Fitting an antibody to the charged strands of a PssSM-02 protein

How do you grip a surface that is mostly extended strand, with acids and bases side by side and small, uncharged residues in between? Each charge that a binder covers loses water and needs a partner in return, yet a charge brought in to suit one residue may repel the next. That is the problem posed by our target, a protein from the Pseudomonas prophage PssSM-02, or possibly one domain of it.

Here is the target: MKATDTADFIGSLNAGVFAEQVGRALSDVAAGVIDTGKAGTVTLTFSLKQIAQSNQVSVNHKLAYVQPTKRGKKGEDLALDTPLFVTPDGLQLFQTNPTDQLFNKQQAPVLARD

And here is the starting antibody Fv: VH: QVQLQESGPGLVKPSETLSLTCTVSGGSISSSYSRWGWIRQPPGKGLEWIGSIYYSGTTDYNPSLKSRVTISVDTSKNQFSLKMNSMTAADTAVYYCARYGRLYDSDGDYYSYLAFDYWGQGTLVTVSS VL: QSALTQPPSVSGAPGQRVAISCTGSSAFDEASFIVHWYQQLPRTAPKLLIYGSTGRASGVPDRFSGSQSGTSASLVITGLQPEDEADYFCQSFNIPAWLRVFGTGTKVTVL

Co-folded model of the target and the binder:
């Protein structure tokens, strides 16, 4: 199994919304650090759990940040689950099946099992 | 204005399962900016966070209780629920449901301190044979 | 182990100043330490008083103030009134454990 592509992995979580939230948190916390001279944090946590007996994992992806401000502190904590496939190329949003390459991936793929 | 109301039995026998429901009114449980929590308080003692749920079904639990707690949401009824297995006398407490989420200042600038800003009135659950 | 320690009780006469400390255990880190305060009047649910270590919730009088230094926080009540007699709890979030922690609680008595 090859190492997961980190940029693609982050970008796959919650349809790209997680990546945007991480970027916003980094900028806001950095600005707060400069404005106050106090430290802040941005924390990412990933927890993986197999979905039933499938080749999928549920990725619980957590973001928590604490931003110093002149008046105190502000922050947010966000957690969601995104299912990903475990493939030879790492964690992937879509399952690739070479024997079923009759259609482009853009066409509505059918997952036949519950 | 968001209001929360706990409902469920006030008496549970030892080893049985507690089942509580929180009904949300004056707002939607399906808010992307809110999370819904359970907190308990033994008589004359402090507060203990049990767990929280997002309307998508994503949950977080206090590690000390996780093995016997399940929190669920029913968006069609605007409710979320607590099940706690294997109740003992130590679980006798007032059980609160509460909300936490994002806040915005009067200028509309985003900020969040993730505090529990709305609480139910609480329901006493006694574990007794 | 995540813990927020408060004195069990404090007291003051009407008009006086009282302070309630909330001290985080070594599980808390200063950069990620953020504290909220709740007032619990007798036989009622807690009510949010202070958020983000210093912000007053809607309708909270300005005689209540919050502050933070390191992994310690303080709630100060000036001009103490009889209606301030209540239990006060701090609350924080241990990010690595994803654990919401309440303080041990402080009873304020108005003499």
């Amino acid at each position: 199994m090859k190492a997961t592509d980190t940029a693609d992995f982050i970008g796959s979580l919650n349809a790209g919304v997680f990546a945007e939230q991480v970027g916003r948190a980094l900028s806001d916390v950095a600005a707060g650090v400069i404005d106050t001279g106090k430290a802040g944090t941005v924390t990412l946590t990933f927890s993986l759990k197999q979905i039933a007996q499938s080749n999928q994992v549920s990725v619980n992806h957590k973001l928590a940040y604490v931003q110093p401000t002149k008046r105190g502190k502000k922050g947010e904590d966000l957690a969601l689950d995104t299912p990903l496939f475990v493939t030879p190329d790492g964690l992937q949003l879509f399952q690739t099946n070479p024997t079923d390459q009759l259609f482009n991936k853009q066409q509505a793929p059918v997952l036949a099992r519950d | 204005q968001v209001q929360l109301q706990e409902s469920g039995p006030g008496l549970v026998k030892p080893s049985e399962t507690l089942s509580l429901t929180c009904t949300v009114s004056g707002g939607s449980i399906s808010s992307s900016y809110s999370r819904w929590g359970w907190i308990r308080q033994p008589p004359g003692k402090g507060l203990e966070w049990i767990g929280s749920i997002y309307y998508s079904g994503t949950t977080d639990y206090n590690p000390s209780l996780k093995s016997r707690v399940t929190i669920s949401v029913d968006t069609s009824k605007n409710q979320f629920s607590l099940k706690m297995n294997s109740m003992t006398a130590a679980d006798t407490a007032v059980y609160y449901c509460a909300r936490y989420g994002r806040l915005y200042d009067s200028d509309g600038d985003y900020y969040s301190y993730l505090a529990f800003d709305y609480w139910g009135q609480g329901t006493l659950v006694t574990v007794s044979s | 182990q995540s813990a927020l320690t408060q004195p069990p009780s404090v007291s003051g006469a009407p008009g006086q100043r009282v302070a309630i400390s909330c001290t985080g255990s070594s599980a808390f880190d200063e950069a990620s330490f953020i504290v909220h305060w709740y007032q619990q009047l007798p036989r009622t649910a807690p009510k949010l008083l202070i958020y983000g270590s210093t912000g007053r919730a809607s309708g909270v009088p300005d005689r209540f103030s919050g502050s933070q230094s390191g992994t310690s926080a303080s709630l100060v009540i000036t001009g103490l009134q009889p209606e301030d007699e209540a239990d006060y709890f701090c609350q924080s979030f241990n990010i690595p454990a994803w654990l919401r922690v309440f303080g041990t609680g402080t009873k304020v008595t108005v003499l």

Numbering runs sequentially along each chain, rather than by an antibody scheme, and antibody residues are marked VH or VL. Every structure and outcome here is a prediction, untested by experiment. Each trial is made on the working design, the best so far, and compared with it.

Trial 1. We begin with VL Ser32 to Asp and VL Arg100 to Gly. Binding to the target is assessed, and the variant is predicted to bind far less strongly than the working design. VL Ser32, in CDR-L1, rests against target Thr41, and VL Arg100, in CDR-L3, forms a salt bridge with target Asp77. After the mutations, no reliable arrangement of the complex emerges. Stripping an acid of its partner is a plausible cause, but so is pressing a new charge against a threonine. We keep the starting design.

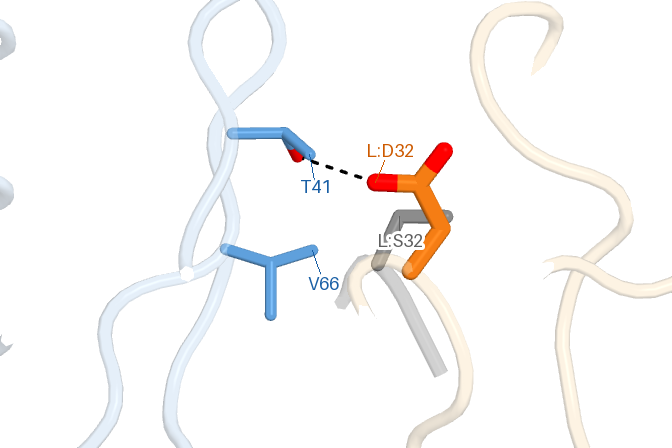
VL Ser32 to Asp is shown near target Thr41 and Val66, with the old side chain gray, the new one orange and the target's residues blue. The close-ups each come from a single predicted structure, whose polar contacts are dashed; the discussion ignores those that don't recur across predictions.

Trial 2. If the binder is given VH Leu114 to Thr, it is predicted to bind the target better. The leucine, in CDR-H3, lies against target Gly75 and Asp77, offering only hydrocarbon to a carboxylate. Threonine brings a hydroxyl and makes a hydrogen bond to Asp77, which probably explains the gain. Nearby, VH Arg35 picks up a hydrogen bond to the backbone of that same aspartate, and VH Tyr54 shifts from target Leu80 to Ala79. This becomes the working design.

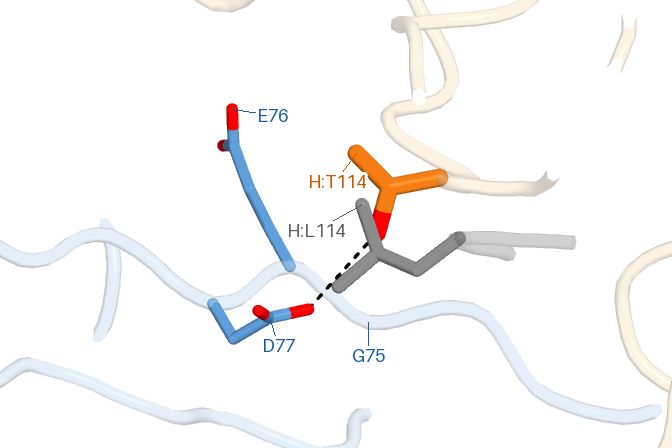
VH Leu114 to Thr is shown with target Gly75, Glu76 and Asp77.

Trial 3. Now take VL Phe93 to Ala with VL Trp98 to Tyr. Basically, the pair pushes predicted binding steeply downward. Both CDR-L3 rings sit against target Asp77, and the tryptophan also covers target Lys62 and Ala64. With one ring gone and the other smaller, the complex can no longer be modelled with confidence. This patch seems to need bulk, though we cannot divide the blame. Neither mutation is kept.

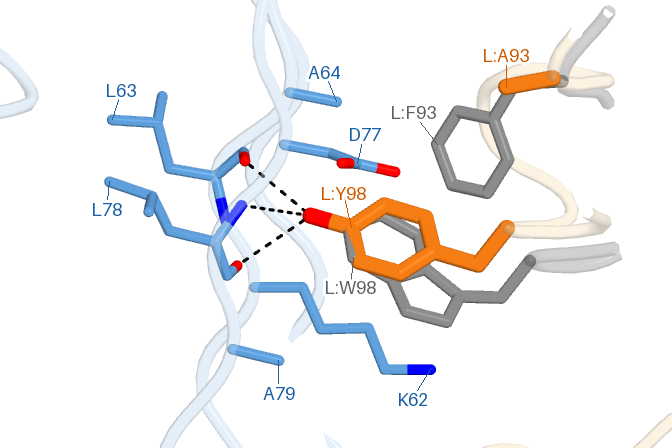
VL Trp98 to Tyr and VL Phe93 to Ala are shown with target Lys62, Ala64, Asp77 and their neighbours.

Trial 4. Next come VH Tyr113 to Asp and VL Phe33 to Glu, and the variant is predicted to bind less strongly than the working design. In CDR-H3, the tyrosine leans on target Lys74. The aspartate instead hydrogen-bonds to the backbone at target Gly75 and Asp77, but sets its negative charge beside target Glu76 and Asp77. In CDR-L1, VL position 33 keeps its backbone hydrogen bond to target Lys73. Repulsion may outweigh the gains, which include a salt bridge from VH Asp107 to target Arg71, although losing the VL ring could also matter. We discard both.

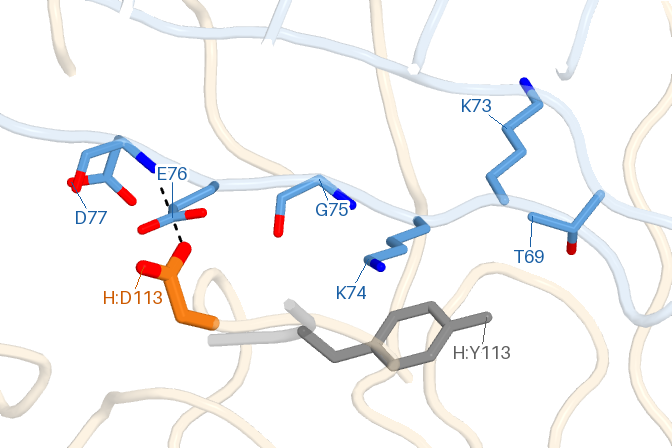
VH Tyr113 to Asp is shown along the target stretch from Lys73 to Asp77.

Trial 5. Given VH Tyr111 to Phe and VL Ser53 to Asp, the binder is expected to bind better. The CDR-H3 ring lies against target Lys74 with or without its hydroxyl. In CDR-L2, the serine has no lasting contact, while the aspartate just grazes target Gly72 and Lys73. An acid near this basic stretch could help, and phenylalanine may suit the hydrocarbon stem of a lysine. The contacts change too little to say which matters. Both mutations join the working design.

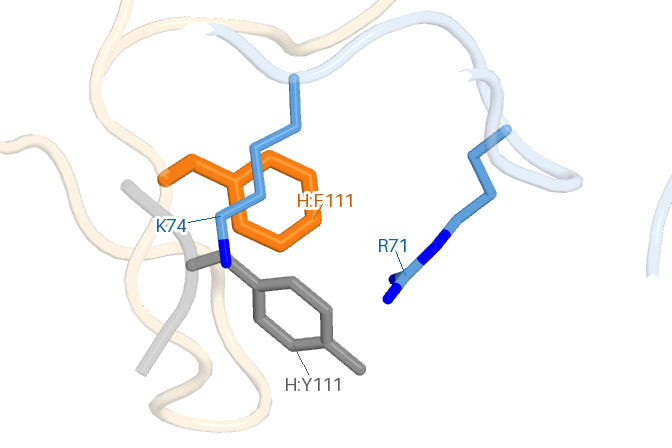
VH Tyr111 to Phe is shown with target Arg71 and Lys74.

Trial 6. Here we have VH Arg35 to Ser and VL Phe93 to Leu. Together they drive predicted binding sharply down. In the working design this CDR-H1 arginine does two jobs, forming a salt bridge with target Glu76 and a hydrogen bond to the backbone of target Asp77. Serine, short and neutral, does neither. The leucine still touches Asp77, as the phenylalanine did, so the arginine is the more visible loss, though it is not tested alone. The pair is dropped.

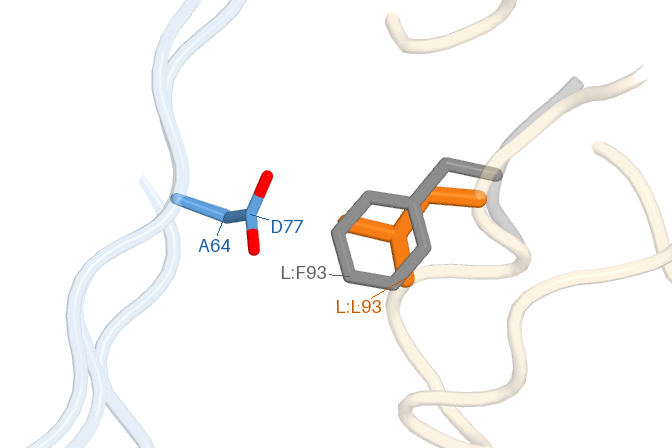
VL Phe93 to Leu is shown with target Ala64 and Asp77.

Trial 7. With VH Ser32 to Arg and VL Phe93 to Leu, the variant's computed binding is weaker than the working design's. VH position 32, in CDR-H1, makes no sustained contact either way. The leucine stays against target Asp77, and new contacts from VL Asp53 to target Lys73 and VL Trp98 to target Leu63 bring no rescue. The contacts don't explain the decline. It is milder than in trial 6, however, which suggests that removing VH Arg35 carried its own cost there. We keep neither mutation.

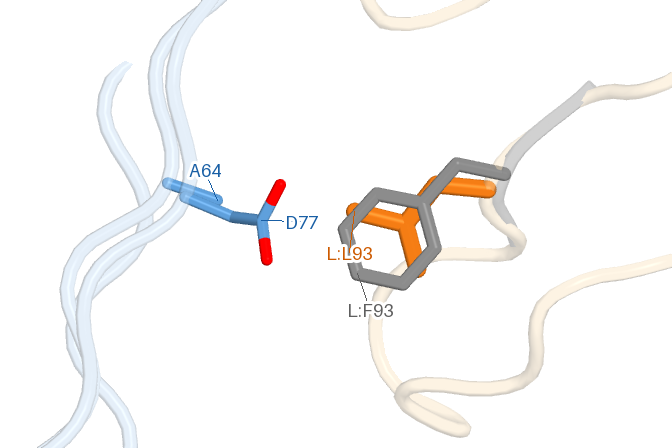
Target Ala64 and Asp77 are drawn beside VL Phe93 to Leu.

Trial 8. If we make VL Ala97 to Glu, the binder is expected to bind much as before. This position is in CDR-L3, next to VL Trp98, yet neither alanine nor glutamate engages the target steadily, so the added charge presumably stays in water. Elsewhere, VH Lys66 comes near target Lys49, a like charge, with no evident net cost. The working design stays as it is.

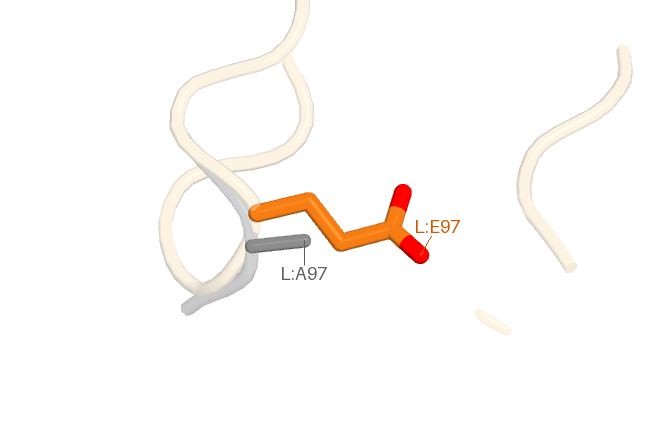
VL Ala97 to Glu is shown, with no target residue close enough to draw.

Trial 9. What about VH Tyr100 to Arg? Basically, it leaves predicted binding about where it is. The CDR-H3 tyrosine by now only brushes target Asp77, whereas arginine forms a salt bridge with it. But the bridge from VH Asp60 to target Lys62 disappears, and VH Lys66 again approaches target Lys49. These changes may cancel, and Asp77 already has a positive partner in VL Arg100. The tyrosine stays.

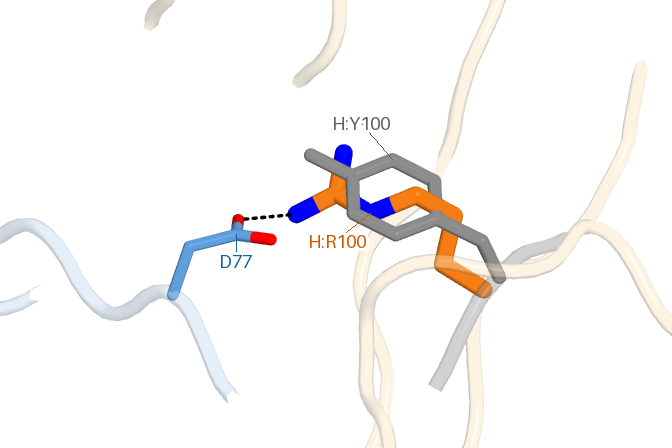
VH Tyr100 to Arg is shown with target Asp77.

Trial 10. We turn to VH Thr58 to Asp, and this variant is modelled as binding less strongly than the working design. The CDR-H2 threonine nestles against target Ala79 and Leu80 and hydrogen-bonds to both the backbone and side chain of target Asp81. Aspartate gives all that up and puts one acid beside another. The backbone bond between VH Tyr113 and target Gly75 goes too. We can infer that this spot prefers a neutral hydrogen-bond donor, and we retain the threonine.

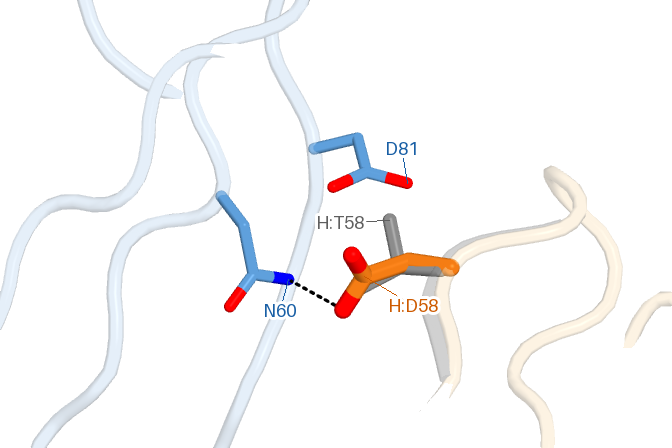
VH Thr58 to Asp is shown near target Asn60 and Asp81, with the old binder laid onto the new pose.

Trial 11. Give the binder VL Gly55 to Gln and VL Phe93 to Leu, and it is predicted to bind worse. In CDR-L2, glutamine reaches the backbone of target Arg71 with a hydrogen bond, where glycine had no regular contact. The leucine again touches target Asp77, and VL Trp98 adds contacts with target Thr45 and Leu63. So the contacts offer no explanation. Still, three variants sharing this leucine have now fallen short, which casts suspicion on it without isolating it. Both mutations are set aside.

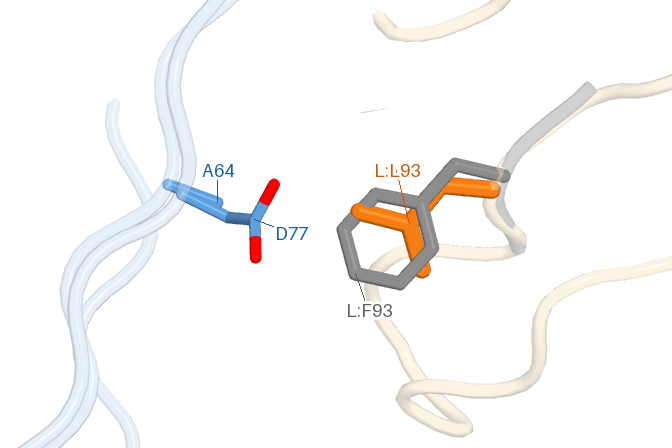
VL Phe93 to Leu appears alongside target Ala64 and Asp77.

Trial 12. VH Tyr100 to Leu pushes predicted binding downward. The light touch on target Asp77 vanishes, as does the backbone bond from VH Tyr113 to target Gly75. VL Ser32 slides from target Thr41 to Val66, and VL Gln68 gains a hydrogen bond to target Lys73. Since arginine was tolerated, this position may want a long side chain with a polar tip, perhaps partly to support the loop. Again the tyrosine stays.

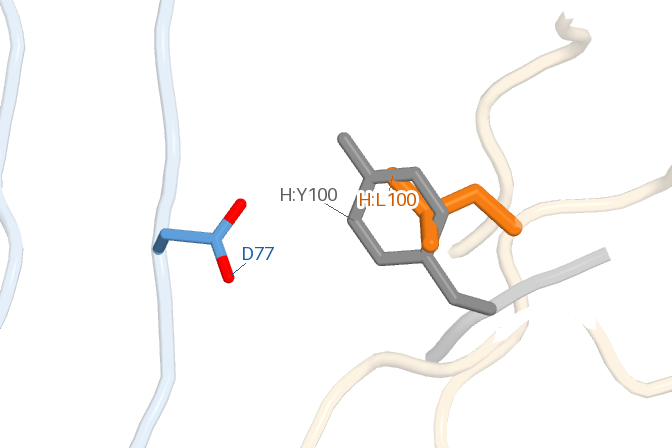
VH Tyr100 to Leu is shown with target Asp77.

Trial 13. For VH Tyr54 to Leu with VL Asp29 to Ser, the predicted binding is weaker than that of the working design. The CDR-H2 tyrosine spans target Leu78 and Ala79, while leucine meets Leu80 instead. In CDR-L1, a faint contact with target Thr41 is lost, and VH Lys66 again nears target Lys49. A flat ring may cover this strand better, but either mutation could be responsible. Neither is carried forward.

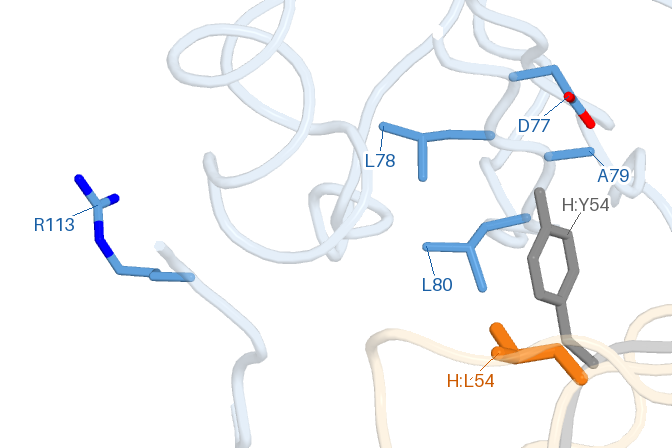
VH Tyr54 to Leu is shown with target Asp77, Leu78, Ala79 and Leu80.

Trial 14. If the binder is given VL Phe93 to Tyr, it is expected to bind worse. The ring still lies against target Asp77, but neighbouring VL Trp98 loses that residue and gains packing and a hydrogen bond at target Thr45. Even one added hydroxyl seems to disturb how the two rings fit. Along with the alanine and leucine variants, this suggests a space closely matched to phenylalanine, which we keep.

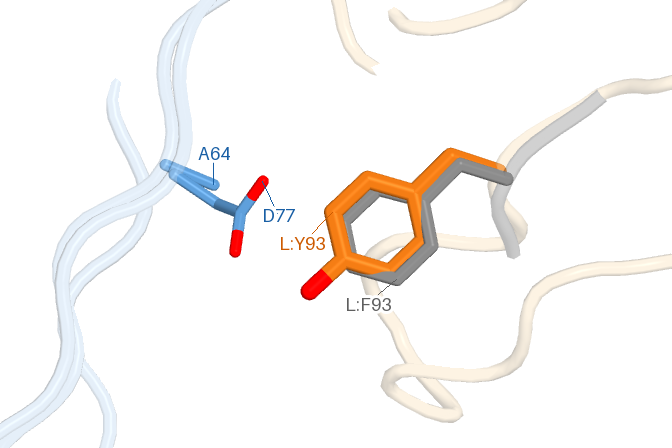
VL Phe93 to Tyr is shown with target Ala64 and Asp77.

The best design overall is therefore the one from trial 5, carrying VH Leu114 to Thr, VH Tyr111 to Phe and VL Ser53 to Asp. It is predicted to bind far better than the start, with moderate confidence in the modelled interface. Neither VH Thr114 nor VL Asp53 holds a firm contact in that final model, so our explanations for them remain tentative.

Its sequence is: VH: QVQLQESGPGLVKPSETLSLTCTVSGGSISSSYSRWGWIRQPPGKGLEWIGSIYYSGTTDYNPSLKSRVTISVDTSKNQFSLKMNSMTAADTAVYYCARYGRLYDSDGDYFSYTAFDYWGQGTLVTVSS VL: QSALTQPPSVSGAPGQRVAISCTGSSAFDEASFIVHWYQQLPRTAPKLLIYGDTGRASGVPDRFSGSQSGTSASLVITGLQPEDEADYFCQSFNIPAWLRVFGTGTKVTVL

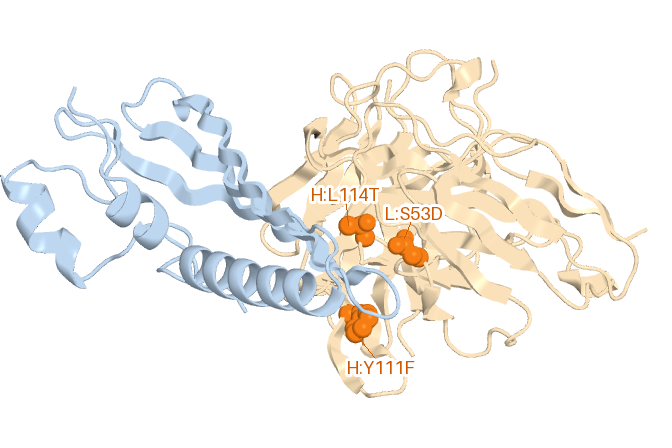
The whole final complex is shown with the target pale blue, the binder pale orange and the side chains that differ from the start as orange spheres.

So what does this target want? Around its acidic pair, Glu76 and Asp77, the predictions favor positive and polar partners: arginines at VH 35 and VL 100, threonine over leucine at VH 114, and tyrosine or arginine at VH 100. They favor keeping VL Phe93 and Trp98 as the aromatic cover, though several of these preferences rest on paired mutations. Further along, VH Tyr54 lies over target Leu78 and Ala79, VH Thr58 gives target Asp81 a neutral hydroxyl, and VH Asp60 pairs with target Lys62.

The basic stretch, target Arg71 to Lys74, is held largely by backbone hydrogen bonds from CDR-L1 and CDR-L2 and by nonpolar packing from VL Ile34 and VH Phe111, with VL Asp53 nearby. The predictions argue against putting acids beside the target's acids, removing the arginines that answer them, or reshaping the CDR-L3 rings. And they give us no reason to prize a new hydrogen bond or salt bridge until we see what it displaces.